# Editing a minibinder against a bacterial thioesterase domain-containing protein

The binder covered a mixed surface on its target, a bacterial thioesterase domain-containing protein: a largely nonpolar N-terminal segment, a strand leading into an acidic loop, and a helix bearing both hydrophobic and charged side chains.

Target sequence: MANDLAVITPYAASLGIAVHGDEDGIPILHVGGEEITEGRPGFYHGGAISGLLETAGYAALRVALDAEGRKVQIKPINMTVQFLAPAKAAPLYAKARITKLGRRNANIAVECWQDDRERPRATAIMNVLLAESAG

Starting binder, 87 residues: SKIIGAAVAEDKDGNGKYYYYLLLDTGSVFVFGREKSKEEAKKKAEEILKEVEKLAKEKGLSLSQAIVKEAVKRKVKFFLFSEEDLQ

Here is the predicted structure of the unmutated complex.
Amino acid sequence: MANDLAVITPYAASLGIAVHGDEDGIPILHVGGEEITEGRPGFYHGGAISGLLETAGYAALRVALDAEGRKVQIKPINMTVQFLAPAKAAPLYAKARITKLGRRNANIAVECWQDDRERPRATAIMNVLLAESAG
Amino acid sequence: SKIIGAAVAEDKDGNGKYYYYLLLDTGSVFVFGREKSKEEAKKKAEEILKEVEKLAKEKGLSLSQAIVKEAVKRKVKFFLFSEEDLQ
């Protein structure tokens, strides 16, 4: 059987996103955890931050769907990002929370932080469609 | 959910490498890394499957929860996809 795992989300890989930890099996992802380079000017740009937030959202959603034994296609509806403070070139963590897991859609809240989780660098709200594979 | 298999996929980015991953019956694909040879990637995939199943059983975790904890242990850089994210 041919295996077409040819497109592993290169965006996440190119950003250096990795699994840092978990809370009750919900992943905490990060960038800059192993190879922190204090470059000049040393801030993550918005695309990298948004990519981390989105990846964390999909990861949490997949874990939740798997726990329910659900096989669905996840199709993005939208993502709104609020950039709250600069994210300096240091480890940047993200975790998502599923705010709604319906039959046909899901709402996900994501935050990212550095040294103080109570002061997130950015947040996101993701809305996705859950398309059933039932015939 | 249940793990359908530990599998290997060719890296289509032209790196001449092989990803090893776990596939669940929900369509989730958990990529743990790459190896230069198919045999090594397959060996890694089988090793990870054994560790994940053991951890899930010992800790009473869902398979996805156990997979995440194993990924933390291995400092995984490639992570979660679905089959539909493949070409």
């Amino acid at each position: 059987m041919a295996n077409d795992l040819a497109v592993i989300t290169p965006y996440a890989a190119s950003l250096g996103i990795a699994v840092h930890g978990d809370e009750d099996g919900i992943p905490i992802l990060h960038v800059g955890g192993e190879e922190i380079t204090e470059g000049r000017p040393g801030f993550y740009h918005g695309g990298a931050i948004s990519g981390l937030l989105e990846t964390a959202g999909y990861a949490a959603l997949r874990v939740a769907l798997d726990a329910e034994g659900r096989k669905v296609q996840i199709k993005p509806i939208n993502m709104t990002v609020q950039f709250l403070a600069p994210a300096k070139a240091a480890p940047l963590y993200a975790k998502a929370r599923i705010t709604k897991l319906g039959r046909r859609n899901a709402n996900i809240a994501v935050e990212c932080w550095q040294d103080d989780r109570e002061r997130p660098r950015a947040t996101a709200i993701m809305n996705v469609l859950l398309a059933e594979s039932a015939g | 959910s249940k793990i359908i298999g530990a599998a290997v996929a060719e890296d289509k980015d032209g790196n001449g490498k092989y990803y090893y991953y776990l596939l669940l019956d929900t369509g989730s694909v958990f990529v743990f890394g790459r190896e230069k040879s198919k045999e090594e990637a397959k060996k890694k995939a089988e090793e990870i499957l054994k560790e994940v199943e053991k951890l899930a059983k010992e800790k009473g975790l869902s398979l996805s929860q156990a997979i995440v904890k194993e990924a933390v242990k291995r400092k995984v850089k490639f992570f979660l996809f679905s089959e539909e994210d493949l070409q």

All structures and outcomes below came from computational prediction, and none was confirmed by experiment. Each trial edited the parent, meaning the best design up to that point, and was compared with it.

## 1. Thr26Gln + Phe79Glu

Thr26Gln + Phe79Glu was predicted to be strongly deleterious. In the parent, loop residue Thr26 hydrogen-bonded to target Asp66, while binder Phe79 lay against target Val19, Pro27, Leu29 and Ala59. The variant could not be placed reliably. A carboxylate on that hydrophobic patch was a plausible cause, although the two edits were not separated.

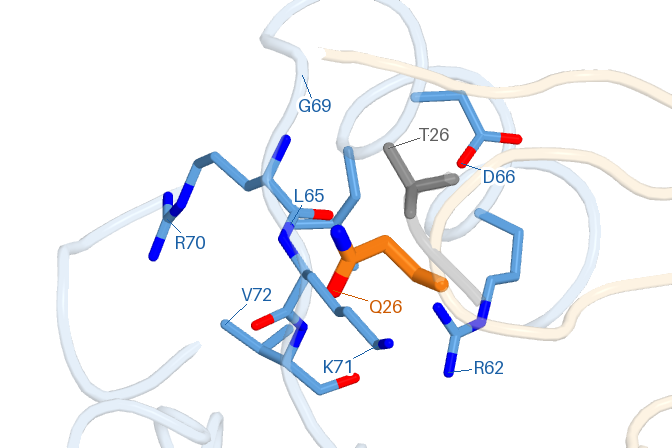
Thr26Gln overlaid on the parent's pose near target Asp66, Gly69 and Arg70, with the old side chain gray, the new one orange and target residues blue. Dashes in these pictures mark polar contacts in a single prediction; some don't hold up in repeat predictions, and the text doesn't count them.

## 2. Lys75Leu + Ser82Glu

The prediction for Lys75Leu + Ser82Glu was deleterious. Binder loop position 75 made no lasting target contact either way. On the fourth strand, Glu82 formed a salt bridge with target Arg62, which serine had only grazed. However, binder Val76 and Phe79 lost their contacts with target Val19, and binder Tyr19 left target Ile8. Those losses may have outweighed the new charge pair.

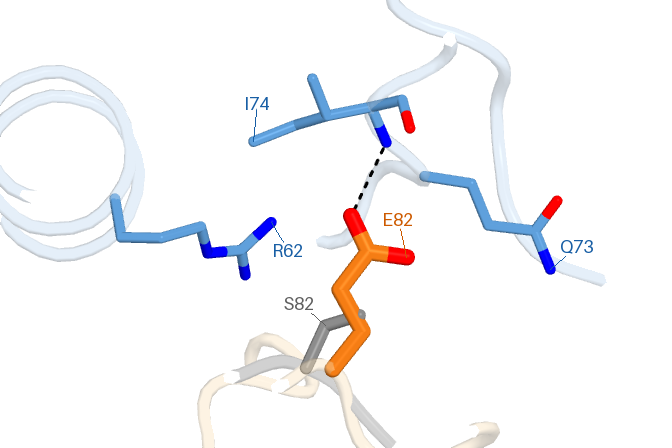
Ser82Glu beside target Arg62, Gln73 and Ile74.

## 3. Lys69Glu

Lys69Glu was predicted to be strongly deleterious. Lys69, on the binder's second helix, had formed a salt bridge with target Asp22. Reversing the charge left no dependable model of the complex, probably because repulsion replaced attraction.

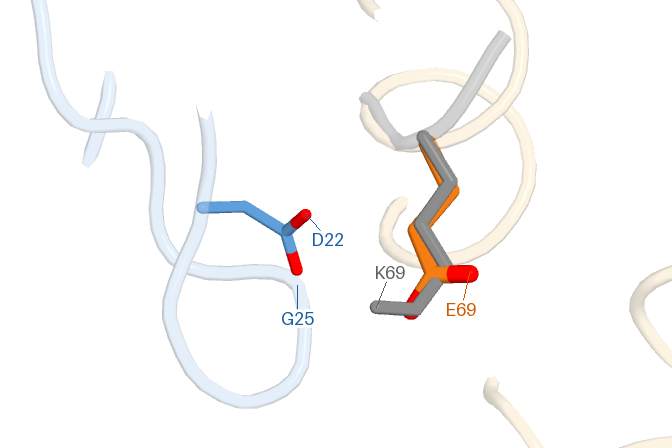
Lys69Glu near target Asp22 and Gly25.

## 4. Gln65Lys

A beneficial effect was predicted for Gln65Lys, and this variant became the parent. Gln65, one helical turn from binder Lys69, had hydrogen-bonded to the backbone of target Asp24. Lysine made a salt bridge with that aspartate while staying against target Gly25, suggesting that the acidic loop suited another positive charge.

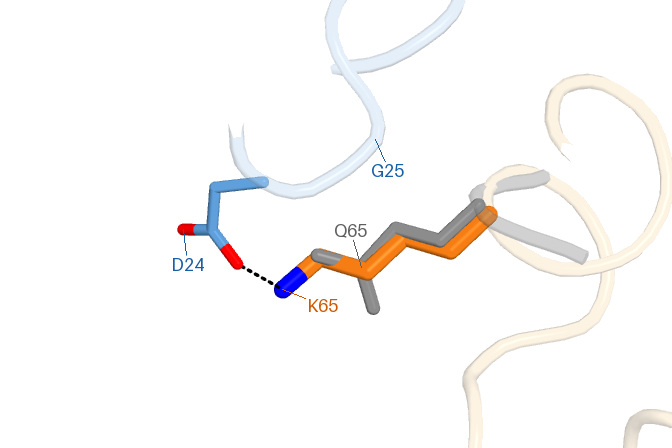
Gln65Lys with target Asp24 and Gly25.

## 5. Thr26Ser

Thr26Ser came out as deleterious in the prediction. Serine kept the hydrogen bond to target Asp66 but lost threonine's close fit against target Asp66, Gly69 and Arg70. The methyl group evidently contributed something the hydroxyl alone could not supply.

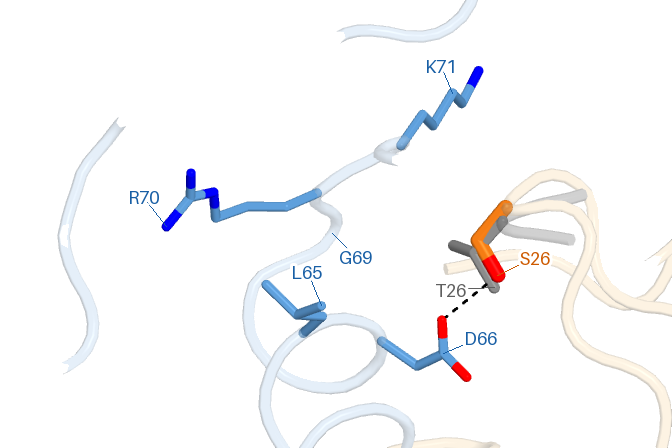
Thr26Ser near target Asp66, Gly69 and Arg70.

## 6. Thr26Ala

For Thr26Ala, the predicted effect was strongly deleterious. Alanine lost both the hydrogen bond and the packing, and merely brushed target Arg62. The binder shifted: its Ser1, Leu24 and Ser28 lost contacts with target Asp66, while its Ser64 gained hydrogen bonds there. Threonine therefore appeared to help set the binder's position.

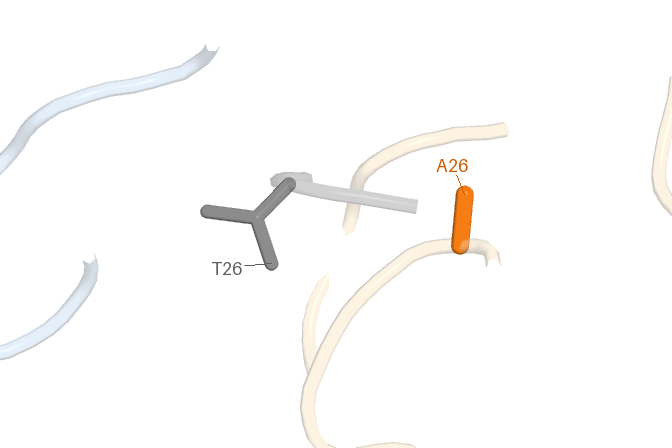
Thr26Ala with the parent superimposed on the new pose and no target residue near enough to draw.

## 7. Arg34Glu + Phe81Tyr

Together, Arg34Glu + Phe81Tyr were predicted to be beneficial, and both were carried forward. On the binder's fourth strand, Tyr81 retained the ring's packing against target Ile8 and Pro10, though not Thr9, and added a hydrogen bond to the backbone of target Tyr11. Binder Gln87 also gained a backbone hydrogen bond with target Val7. Strand position 34 had no stable target contact before or after, so the new hydroxyl was the likelier explanation, but it was not tested alone.

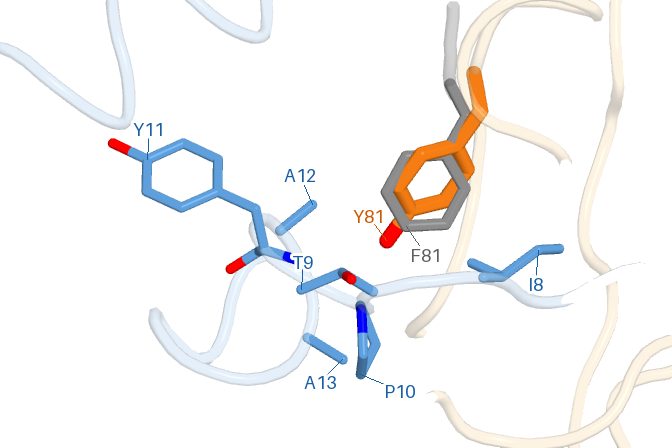
Phe81Tyr alongside target Ile8, Pro10 and Tyr11.

## 8. Ser28Lys + Val68Ala

Ser28Lys + Val68Ala was predicted to be severely deleterious. In the parent, Ser28 on the third strand hydrogen-bonded to target Asp66, and Val68 on the second helix rested against target Asp22, Gly25 and Pro27. No trustworthy pose emerged. Lysine may have been too bulky despite its complementary charge, or alanine too small to preserve the packing.

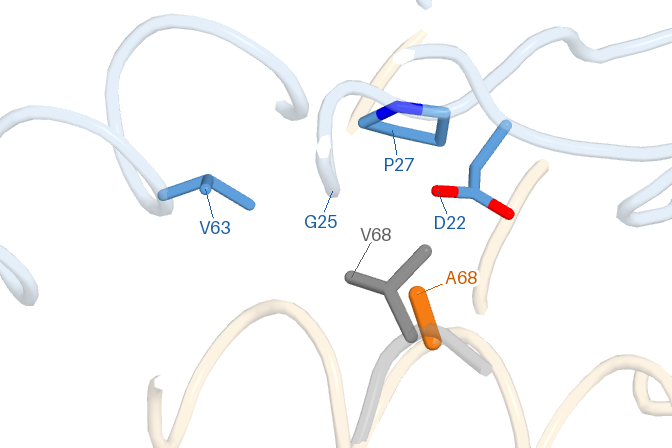
Val68Ala overlaid on the parent's pose among target Asp22, Gly25, Pro27 and Val63.

## 9. Thr26Ser + Val76Ile

A strongly deleterious effect was predicted for Thr26Ser + Val76Ile. Serine again kept only the hydrogen bond to target Asp66. Binder loop residue Val76 had shared a backbone hydrogen bond with target Val19, which isoleucine hardly reached. Binder Tyr81 and Glu83 also lost their polar links to target Tyr11 and Lys71, respectively. Thr26Ser alone had cost less, hinting at added harm from isoleucine, though that comparison involved an earlier parent.

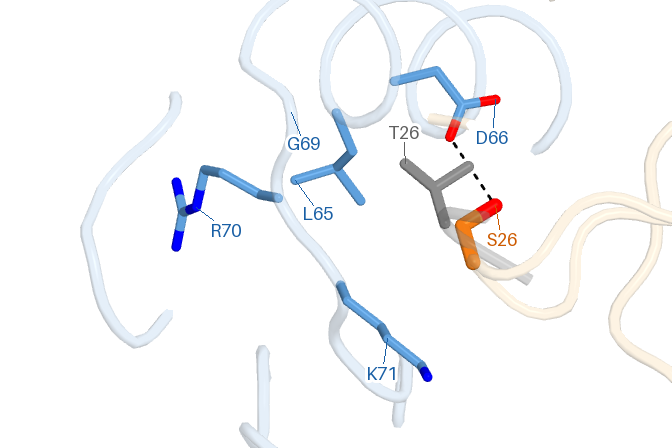
Thr26Ser beside target Leu65, Asp66, Gly69 and Arg70.

## 10. Thr26Glu + Glu70Thr

Thr26Glu + Glu70Thr was predicted to be deleterious. Binder Glu26 exchanged threonine's contacts around target Asp66 for a salt bridge with target Arg62, while helix position 70 held no steady contact in either form. Binder Asp25 gained a salt bridge with target Lys71, but binder Glu10 and Tyr18 lost contacts with the target's N-terminal segment. As in trial 2, new charge pairing apparently failed to repay what was lost.

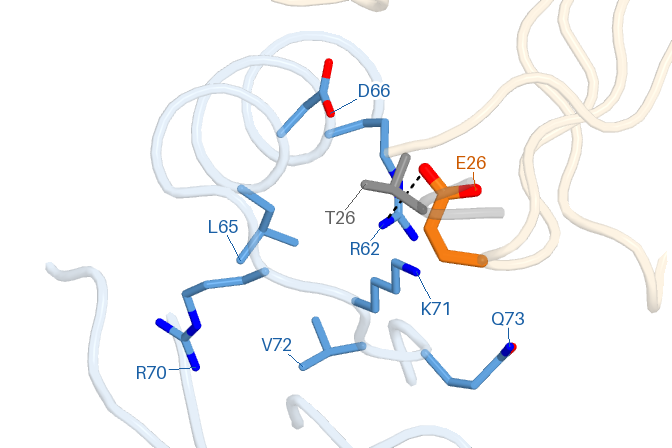
Thr26Glu with target Arg62, Asp66 and Lys71.

## 11. Lys38Leu

The prediction for Lys38Leu was strongly deleterious. Lys38, on the binder's first helix, had leaned on target Leu5, whereas leucine found no consistent partner. Binder Glu10, Lys12 and Tyr19 also lost contacts along the target's N-terminal segment. Lysine's long reach may have mattered more here than added hydrophobicity.

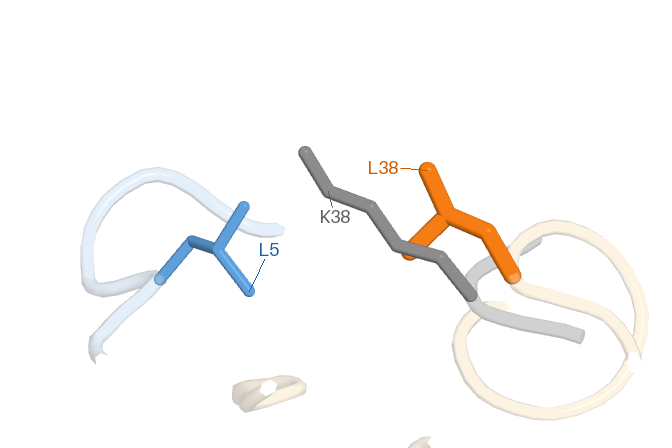
Lys38Leu near target Leu5.

## 12. Tyr19Arg + Lys65Gln

In combination, Tyr19Arg + Lys65Gln were predicted to be highly deleterious. Tyr19, on the binder's second strand, had covered target Ile8 and Pro10, and arginine engaged neither. Restoring binder Gln65 removed the salt bridge with target Asp24. Trial 4 suggested that this reversion carried a cost, and losing an aromatic face against nonpolar residues probably added to it.

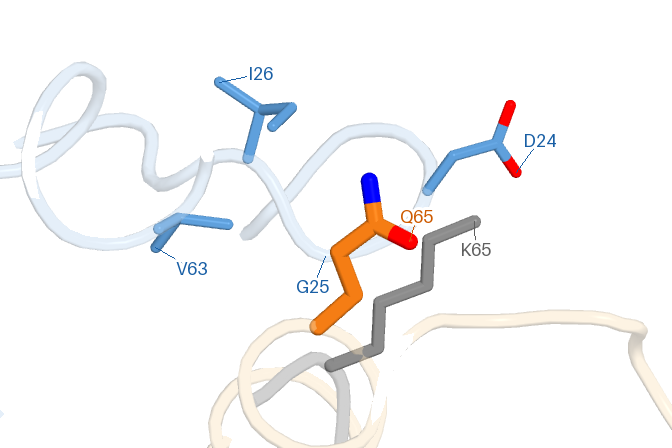
Lys65Gln beside target Asp24 and Gly25.

## 13. Tyr21Asp

Tyr21Asp was predicted to be strongly deleterious. Tyr21, also on the binder's second strand, had only skimmed target Ala6 in the parent, and aspartate made no persistent contact. Yet the pose moved, rearranging backbone pairing with target Ala6 and Ile8. The ring may have supported the binder surface that received this segment.

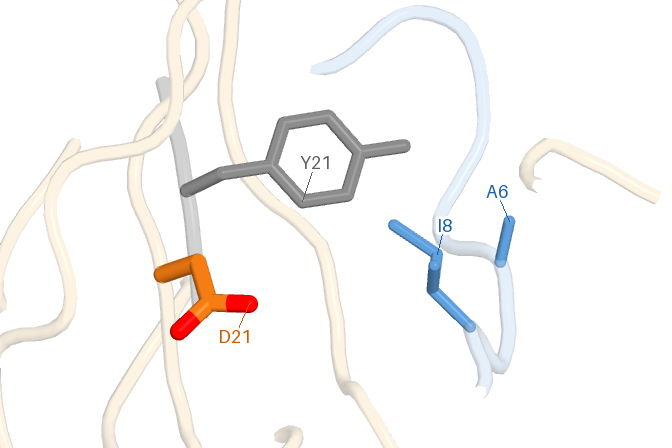
Tyr21Asp with target Ala6 and Ile8.

## 14. Glu51Lys + Leu63Ile

Glu51Lys + Leu63Ile was predicted to be beneficial and supplied the new parent. These positions, on the binder's first and second helices, made no sustained target contact before or after. The contacts did not explain the gain, and neither edit could be credited individually.

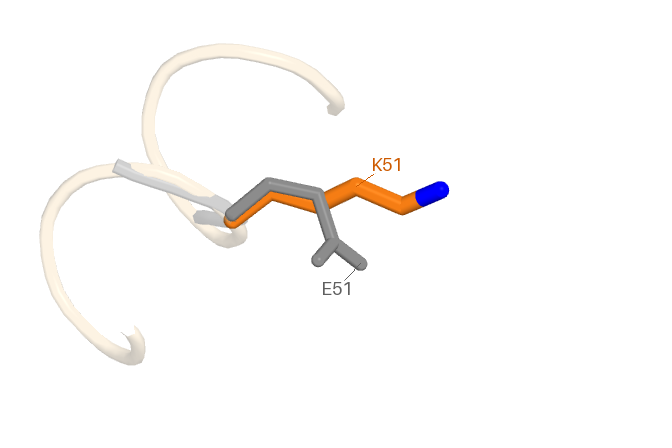
Glu51Lys, with no target residue close enough to show.

## 15. Ile48Val

A neutral effect was predicted for Ile48Val, so the parent was retained. Neither side chain engaged the target from this site on the binder's first helix, where a slightly smaller hydrophobic residue seemed tolerated.

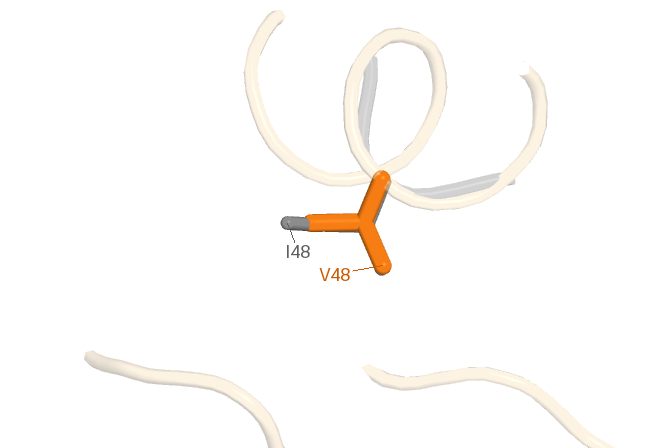
Ile48Val, with no target residue within drawing range.

## 16. Leu24Gln + Lys42Glu

Leu24Gln + Lys42Glu was predicted to be neutral and was not kept. On the binder's second strand, Gln24 preserved leucine's packing against target Asp66 and added a hydrogen bond, while helix position 42 remained without a regular target partner. The bond may only have offset the cost of removing water from the amide.

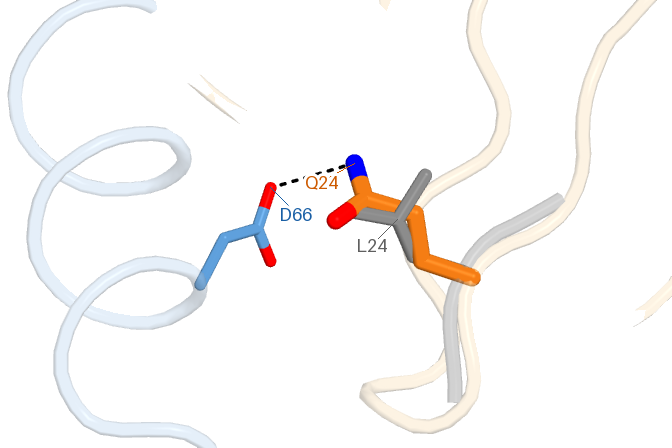
Leu24Gln next to target Asp66.

## The resulting design

The best design came from trial 14 and carried Arg34Glu + Glu51Lys + Leu63Ile + Gln65Lys + Phe81Tyr. It was predicted to be far better than the start, with a confidently modelled interface.

Final sequence: SKIIGAAVAEDKDGNGKYYYYLLLDTGSVFVFGEEKSKEEAKKKAEEILKKVEKLAKEKGLSISKAIVKEAVKRKVKFFLYSEEDLQ

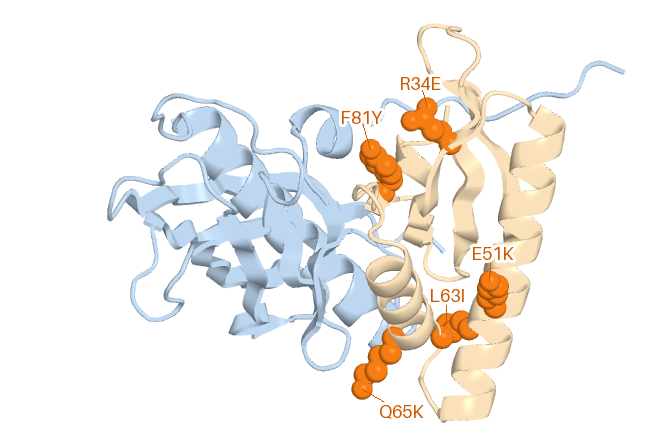
The whole final complex, with the target pale blue, the binder pale orange and side chains that differ from the start as orange spheres.

## What this target wanted from a binder

The predictions favored lysines at binder positions 65 and 69, facing target Asp24 and Asp22. Around target Asp66, they favored threonine at binder position 26, which combined a hydrogen bond with compact packing, accompanied by binder Ser28.

Along the target's N-terminal segment, the preferred design paired backbones through its Glu10, Lys12 and Gln87, packed its Tyr19 and Tyr81 against target Ile8 and Pro10, and kept its Tyr21 and Lys38. Binder Val76 bonded to the backbone of target Val19. The hydrophobic patch of target Val19, Leu29 and Ala59 held a binder phenylalanine, Phe79 in the starting model and Phe78 in the final one.

The predictions disfavored an acid facing target Asp22, any tested replacement of binder Thr26, and variants that loosened the N-terminal contacts, even when they gained a salt bridge to target Arg62. On the less certain evidence of paired edits, they also argued against charged side chains on the nonpolar patches.